# Substitutions at the interface between a minibinder and a DUF538 protein

The target was a DUF538 family protein from flowering plants (Mesangiospermae), and the sequence used may represent a single domain. Its binding site comprised two largely hydrophobic stretches of strand and loop, against which lay helices 1 and 3 of a 64-residue minibinder.

Target sequence: MAGSVAVEEGRRAGAEVVHGAAECYQHSLKMLEELGFPKGVLPLKNLEECGWVQATGFVWMKQREPYEHFFKGTNTRVRYDREVTAYVESRRMKRMTGVRSRQVMLWVPITEMSMQPDGEKIYFKSAVGIGRAFPVSAFVDDDEEKEEEEEKKLDEEKMNGDQKAVEAP

Starting binder sequence: QSDEERAEYILDFVRNYAKQNGIEFSEEKRKAFERLEEKLRKNMDDEEEAAKYLVAFMKFLRSQ

All structures and effects reported here came from computational prediction, and none was measured.

In the starting design, helix 1 lay against target Val104, Met105, Leu106 and Ile130, while helix 3 ran from target Arg102 and Leu106 to Ala127, Val128 and Gly129. Throughout, residues numbered 100 or higher belong to the target and the rest to the binder. Each mutant was made from, and compared with, the incumbent, meaning the best design up to that point.

## Helix 1 and the start of helix 3

The Phe13→Trp, Ala51→Val mutant was predicted to bind more strongly than the starting design and became the incumbent. Trp13 kept the contacts with target Val104 and Ile130 and also reached Val128, although binder Tyr17 lost touch with Ile130. Val51, like the alanine, rested on target Leu106. Both larger side chains plausibly buried more nonpolar surface, but their contributions could not be separated.

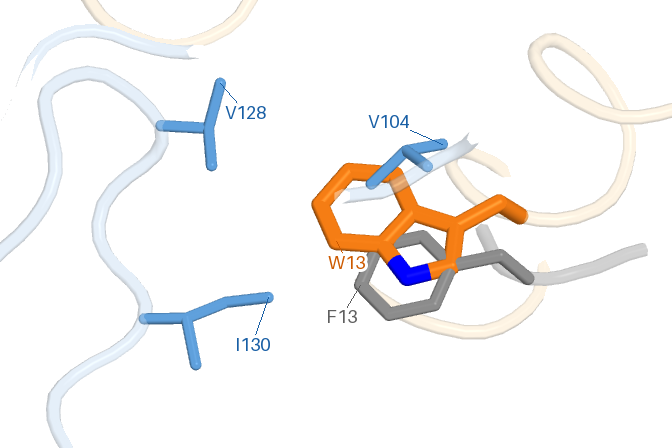
Phe13→Trp is shown with the old side chain in gray, the new one in orange, and target Val104, Val128 and Ile130 in blue. Throughout, dashed lines are the polar contacts of just the one model drawn; the text goes by what most predictions agree on, which may be fewer bonds.

Predicted affinity after Glu47→Asn stood above that of the incumbent, and the substitution was carried forward. The glutamate had formed a salt bridge with target Arg102 and touched Leu106. Asparagine instead lay against target Trp107 and hydrogen-bonded to its backbone, while binder Ala50 gained contact with Leu106. A short, neutral amide paired with the strand backbone apparently suited this position better than the charge pair.

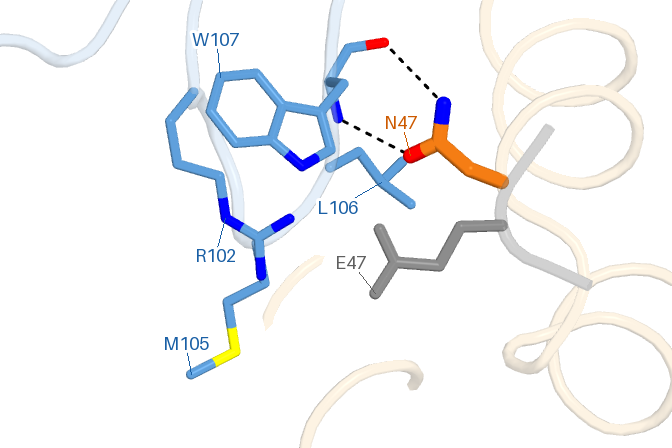
Glu47→Asn is shown beside target Arg102, Met105, Leu106 and Trp107.

## The middle of helix 3 and the adjoining helix 1

The sequence containing Leu54→Trp and Arg62→Lys bound far more loosely in the prediction and was discarded. Leu54 had rested on target Val128, whereas the indole met Val104, Leu106 and Val108. Lys62 lacked even the arginine's marginal contact with Val128 and Gly129. The wider reach of tryptophan thus came with no net benefit.

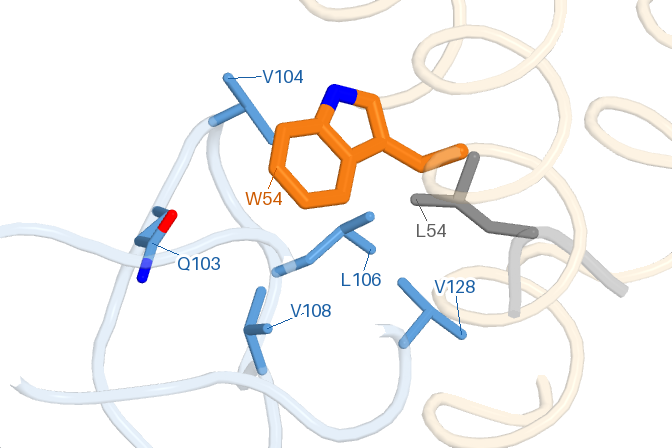
Leu54→Trp is shown among target Gln103, Val104, Leu106, Val108 and Val128.

The Trp13→Phe, Lys19→Arg, Val51→Ala mutant was expected to show much weaker binding than the incumbent. Phe13 still touched target Val104 and Ile130, but Ala51 only grazed Leu106 and Trp107, where valine had sat against Leu106. Neither residue at position 19 engaged the target consistently, so the loss probably came from shrinking position 13, position 51 or both.

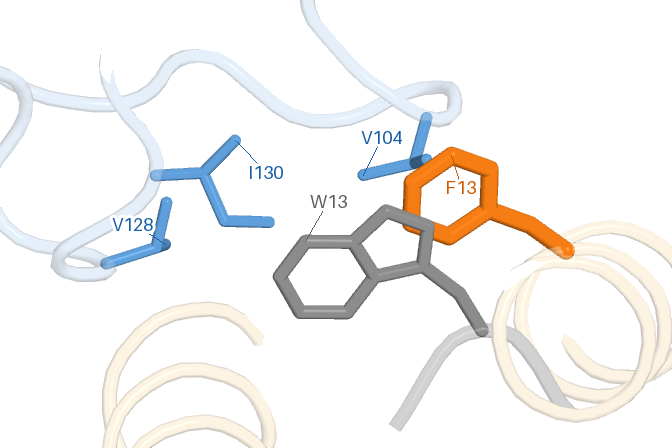
Trp13→Phe is shown against target Val104, Val128 and Ile130.

Computed affinity after Leu54→Trp alone fell far below that of the incumbent. The tryptophan retained target Val128 and added Val104, Leu106 and Val108, but neighbouring binder Val55 lost Ala127. In this background, the bulky ring may have fitted only by disturbing the seating of helix 3.

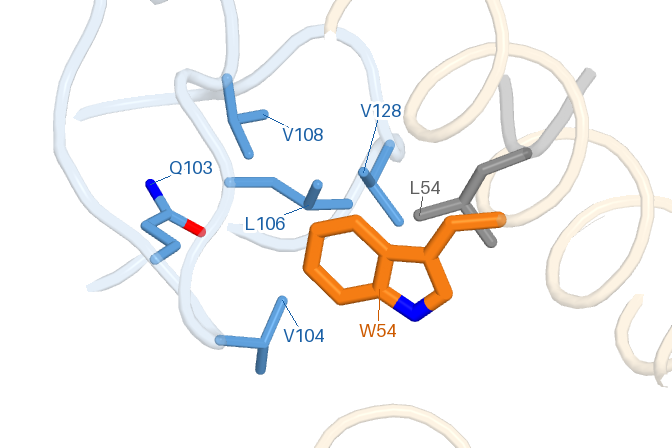
Leu54→Trp is shown with target Gln103, Val104, Leu106, Val108 and Val128.

The sequence combining Leu54→Trp with Val55→Ile was modelled as binding far less tightly, and the incumbent again remained. Trp54 met target Leu106 and Ile130 as well as Val128, while Ile55 kept Ala127 but not Val128. On helix 1, Tyr9 parted from target Met105, Ile10 from Leu106, and Arg6 from the like-charged Arg102. These changes suggested a shift extending across both helices.

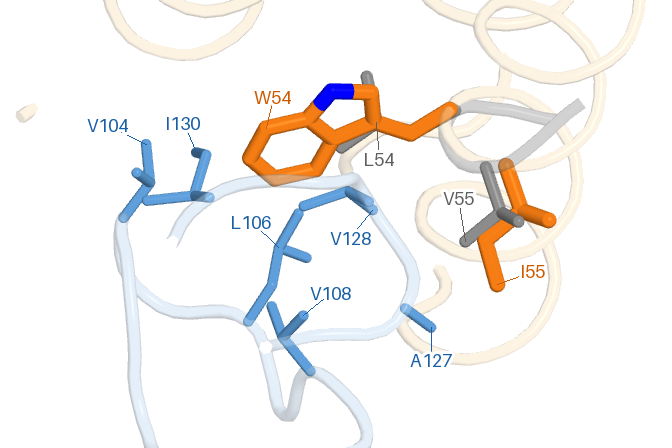
Leu54→Trp and Val55→Ile are shown with target Val104, Leu106, Val108, Ala127, Val128 and Ile130.

The Asn47→His, Leu54→Arg mutant was predicted to bind much more weakly than the incumbent. It could not be placed reliably on the target, so its contacts offered no explanation. Losing the hydrogen bond to target Trp107 and introducing a charge beside the nonpolar Val128 were both plausible costs.

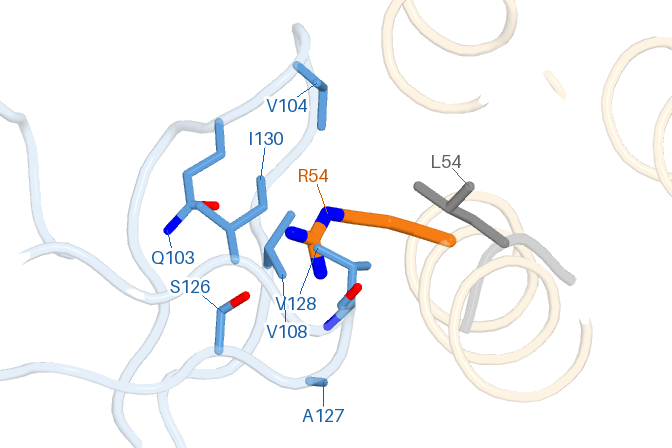
Leu54→Arg is shown near target Val104, Val108, Val128 and Ile130, with the mutant superimposed on the earlier design's pose.

Predicted affinity after Ile10→Leu, Leu54→Trp and Phe57→Ile rose above that of the incumbent, and all three substitutions were carried forward. Trp54 spanned target Gln103, Val104, Leu106, Val108 and Val128, where leucine had reached only Val128. Leu10 kept the contacts with Val104 and Leu106, and position 57 had no stable target contact before or after. Since tryptophan alone had been unfavourable, one or both companions probably reshaped the binder's own packing to accommodate the ring.

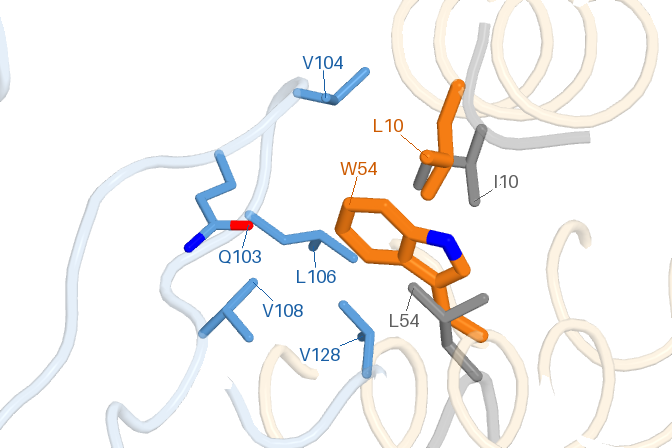
Leu54→Trp and Ile10→Leu are shown with target Gln103, Val104, Leu106, Val108 and Val128.

The sequence containing Val55→Ile bound with essentially unchanged tightness in the prediction, and valine was retained. Both side chains lay against target Ala127 and Val128, so the extra carbon seemed to be tolerated without adding anything useful.

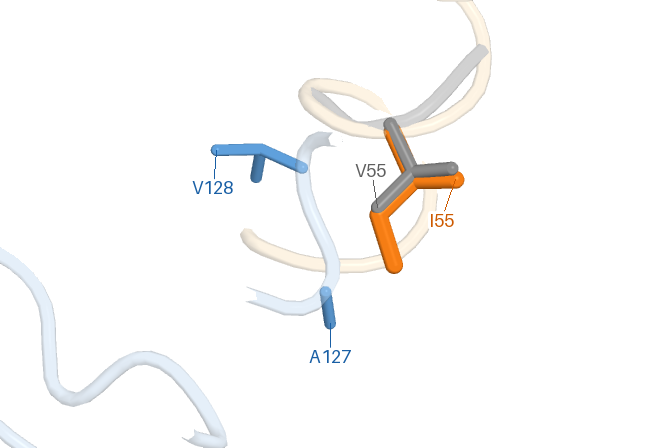
Val55→Ile is shown beside target Ala127 and Val128.

The Tyr9→Trp, Met44→Val, Trp54→Val mutant was expected to bind far more weakly than the incumbent. Trp9 preserved the tyrosine's contacts with target Val104 and Met105. However, Val44 in the binder loop no longer reached Leu106, and Val54 retained only Val128. The two shortened side chains probably left hydrophobic surface uncovered.

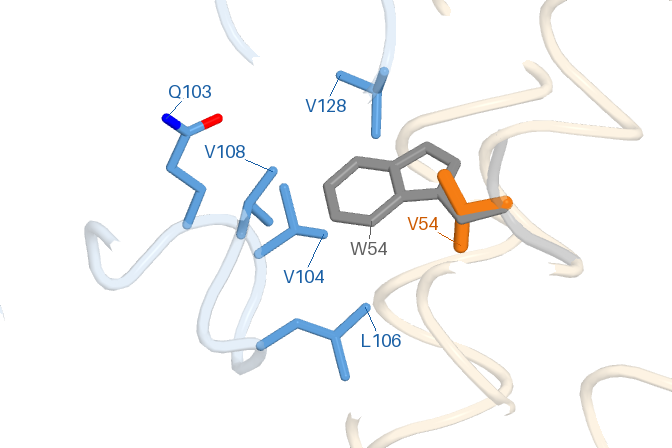
Trp54→Val is shown among target Gln103, Val104, Leu106, Val108 and Val128.

Modelled affinity after Leu10→Val, Glu48→Pro and Val55→Trp stood far below that of the incumbent. Val10 still met target Val104 and Leu106, Pro48 gave up a glancing contact with Arg100, and Trp55 kept Val128 but lost Ala127. Elsewhere, binder Trp13 left Ile130, Ala50 left Leu106, and Arg62 lost its hydrogen bond to the Val128 backbone. Distortion of the helix by proline or crowding by tryptophan could have caused such scattered losses.

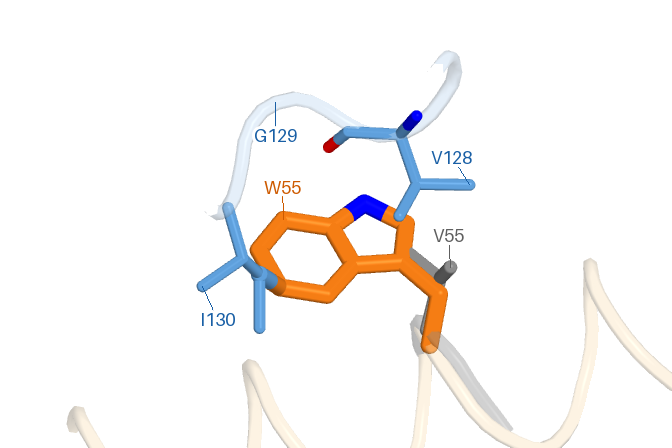
Val55→Trp is shown near target Val128, Gly129 and Ile130, with the old binder superimposed on the new pose.

## Along helix 3, from the preceding loop to the C-terminus

The sequence containing Ala50→Val was computed to bind much more loosely, and alanine was retained. Valine still touched target Leu106, but binder Leu10 and Met44 both lost that residue. The branched side chain appeared to hold Leu106 away from its other partners, so the same substitution that had been accepted at position 51 was costly one residue away.

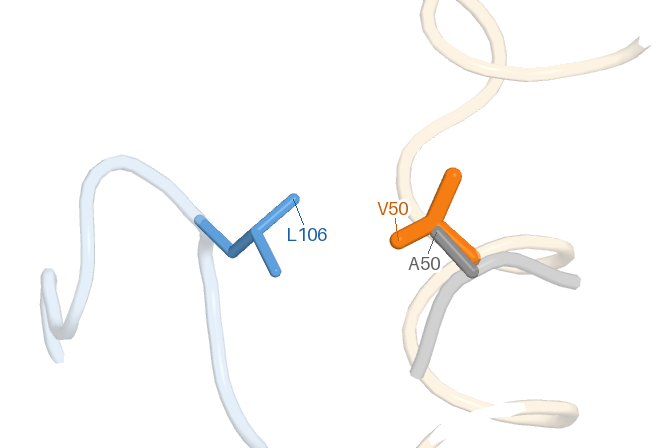
Ala50→Val is shown against target Leu106.

The Asn47→Met, Glu48→Val mutant was predicted to show far weaker binding than the incumbent. No dependable bound arrangement emerged, leaving the cause uncertain. Methionine could not have reproduced the amide's hydrogen bond to target Trp107, and valine is less favourable in a helix than glutamate.

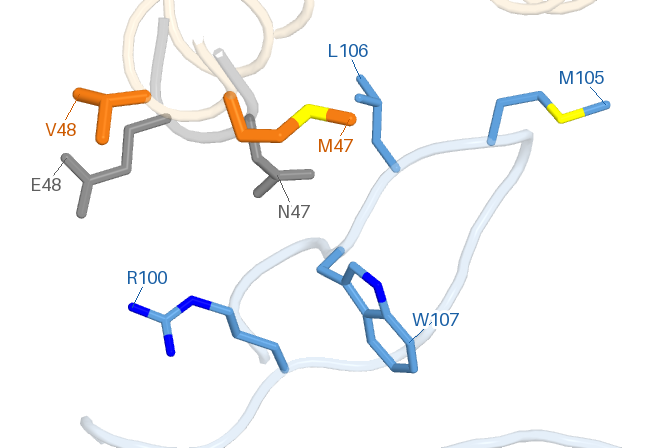
Asn47→Met and Glu48→Val are shown near target Arg100, Met105, Leu106 and Trp107, with the mutant superimposed on the earlier design's pose.

Expected affinity after Met44→Glu, Trp54→Phe and Val55→Gln lay far below that of the incumbent. Glu44 lost target Leu106, although binder Arg6 gained contact with it. Phe54 kept Val104, Leu106 and Val128 and added Ile130, but no longer reached Gln103 or Val108. Gln55 hydrogen-bonded to the Ala127 backbone while losing Val128. The new contacts apparently did not offset a smaller ring and two polar replacements on a nonpolar surface.

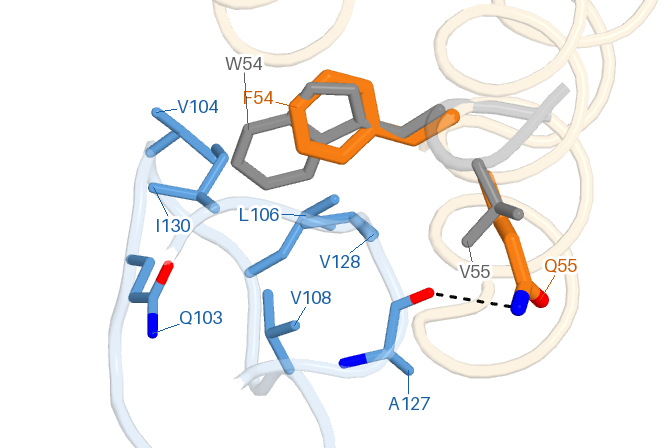
Trp54→Phe and Val55→Gln are shown with target Gln103, Val104, Leu106, Val108, Ala127, Val128 and Ile130.

The sequence containing Ala50→Val and Arg62→Met was modelled as binding far more loosely and was discarded. Its position on the target was too uncertain for contacts to be assigned. Methionine lacked the group with which arginine had hydrogen-bonded to target Val128, but Val50 alone had already caused a large loss, so the effect of Met62 remained unknown.

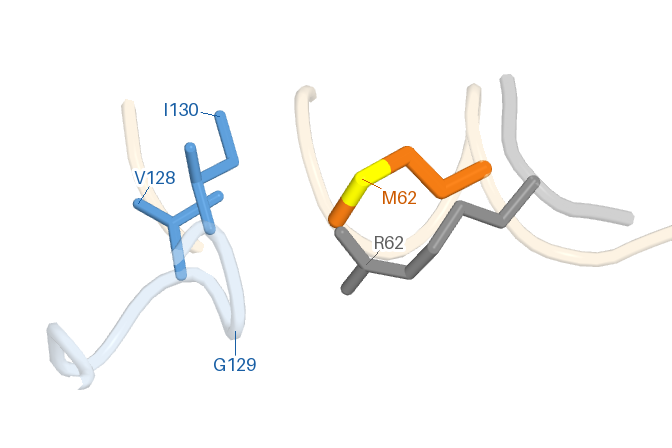
Arg62→Met is shown beside target Val128, Gly129 and Ile130.

The Val55→Ile, Arg62→Lys mutant was predicted to bind on a par with the incumbent and was not adopted. Ile55 again matched valine's contacts with target Ala127 and Val128. Arg62 had touched Gly129 and hydrogen-bonded to the Val128 backbone, whereas lysine bonded to the backbone of Gly129. One long hydrogen-bond donor seemed able to stand in for the other.

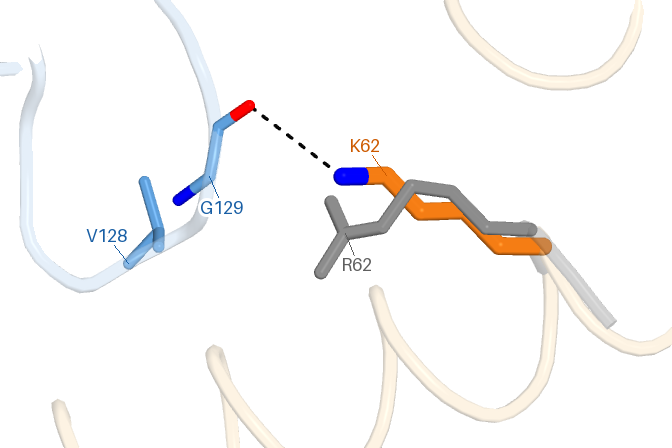
Arg62→Lys is shown beside target Val128 and Gly129.

## The interface as a whole

The best design overall carried Ile10→Leu, Phe13→Trp, Glu47→Asn, Ala51→Val, Leu54→Trp and Phe57→Ile. Its predicted binding was far stronger than that of the starting design, and its interface was modelled with confidence.

Final binder sequence: QSDEERAEYLLDWVRNYAKQNGIEFSEEKRKAFERLEEKLRKNMDDNEEAVKYWVAIMKFLRSQ

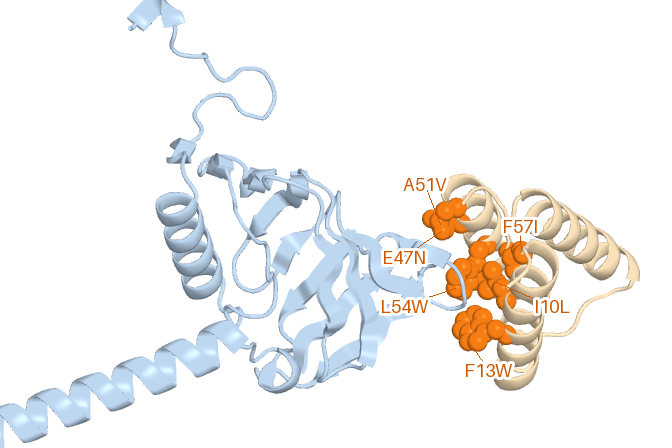
The final complex is shown with the target in pale blue, the binder in pale orange, and side chains that differ from the start as orange spheres.

The predictions favoured closely fitted hydrophobic cover over target Val104, Leu106, Val128 and Ile130. Helix 1 supplied aromatic side chains at positions 9, 13 and 17, with Trp13 preferred in combination with Val51. Leu10, Met44, Ala50 and Val51 surrounded target Leu106, and either valine or isoleucine served at position 55. Trp54 bridged both stretches of the site, but was favoured only alongside Leu10 and Ile57. At either end of helix 3, the preferred polar contacts were with the target backbone, through asparagine at position 47 and arginine or lysine at position 62.

The clearest features to avoid were a branched side chain such as valine at position 50, and tryptophan at 54 without the accompanying changes in the binder. Less certainly, because they were seen only in combination, the predictions also disfavoured shrinking Trp54 or placing a charge there, replacing Met44 or Asn47, introducing proline at 48, and putting a very bulky or polar residue at 55.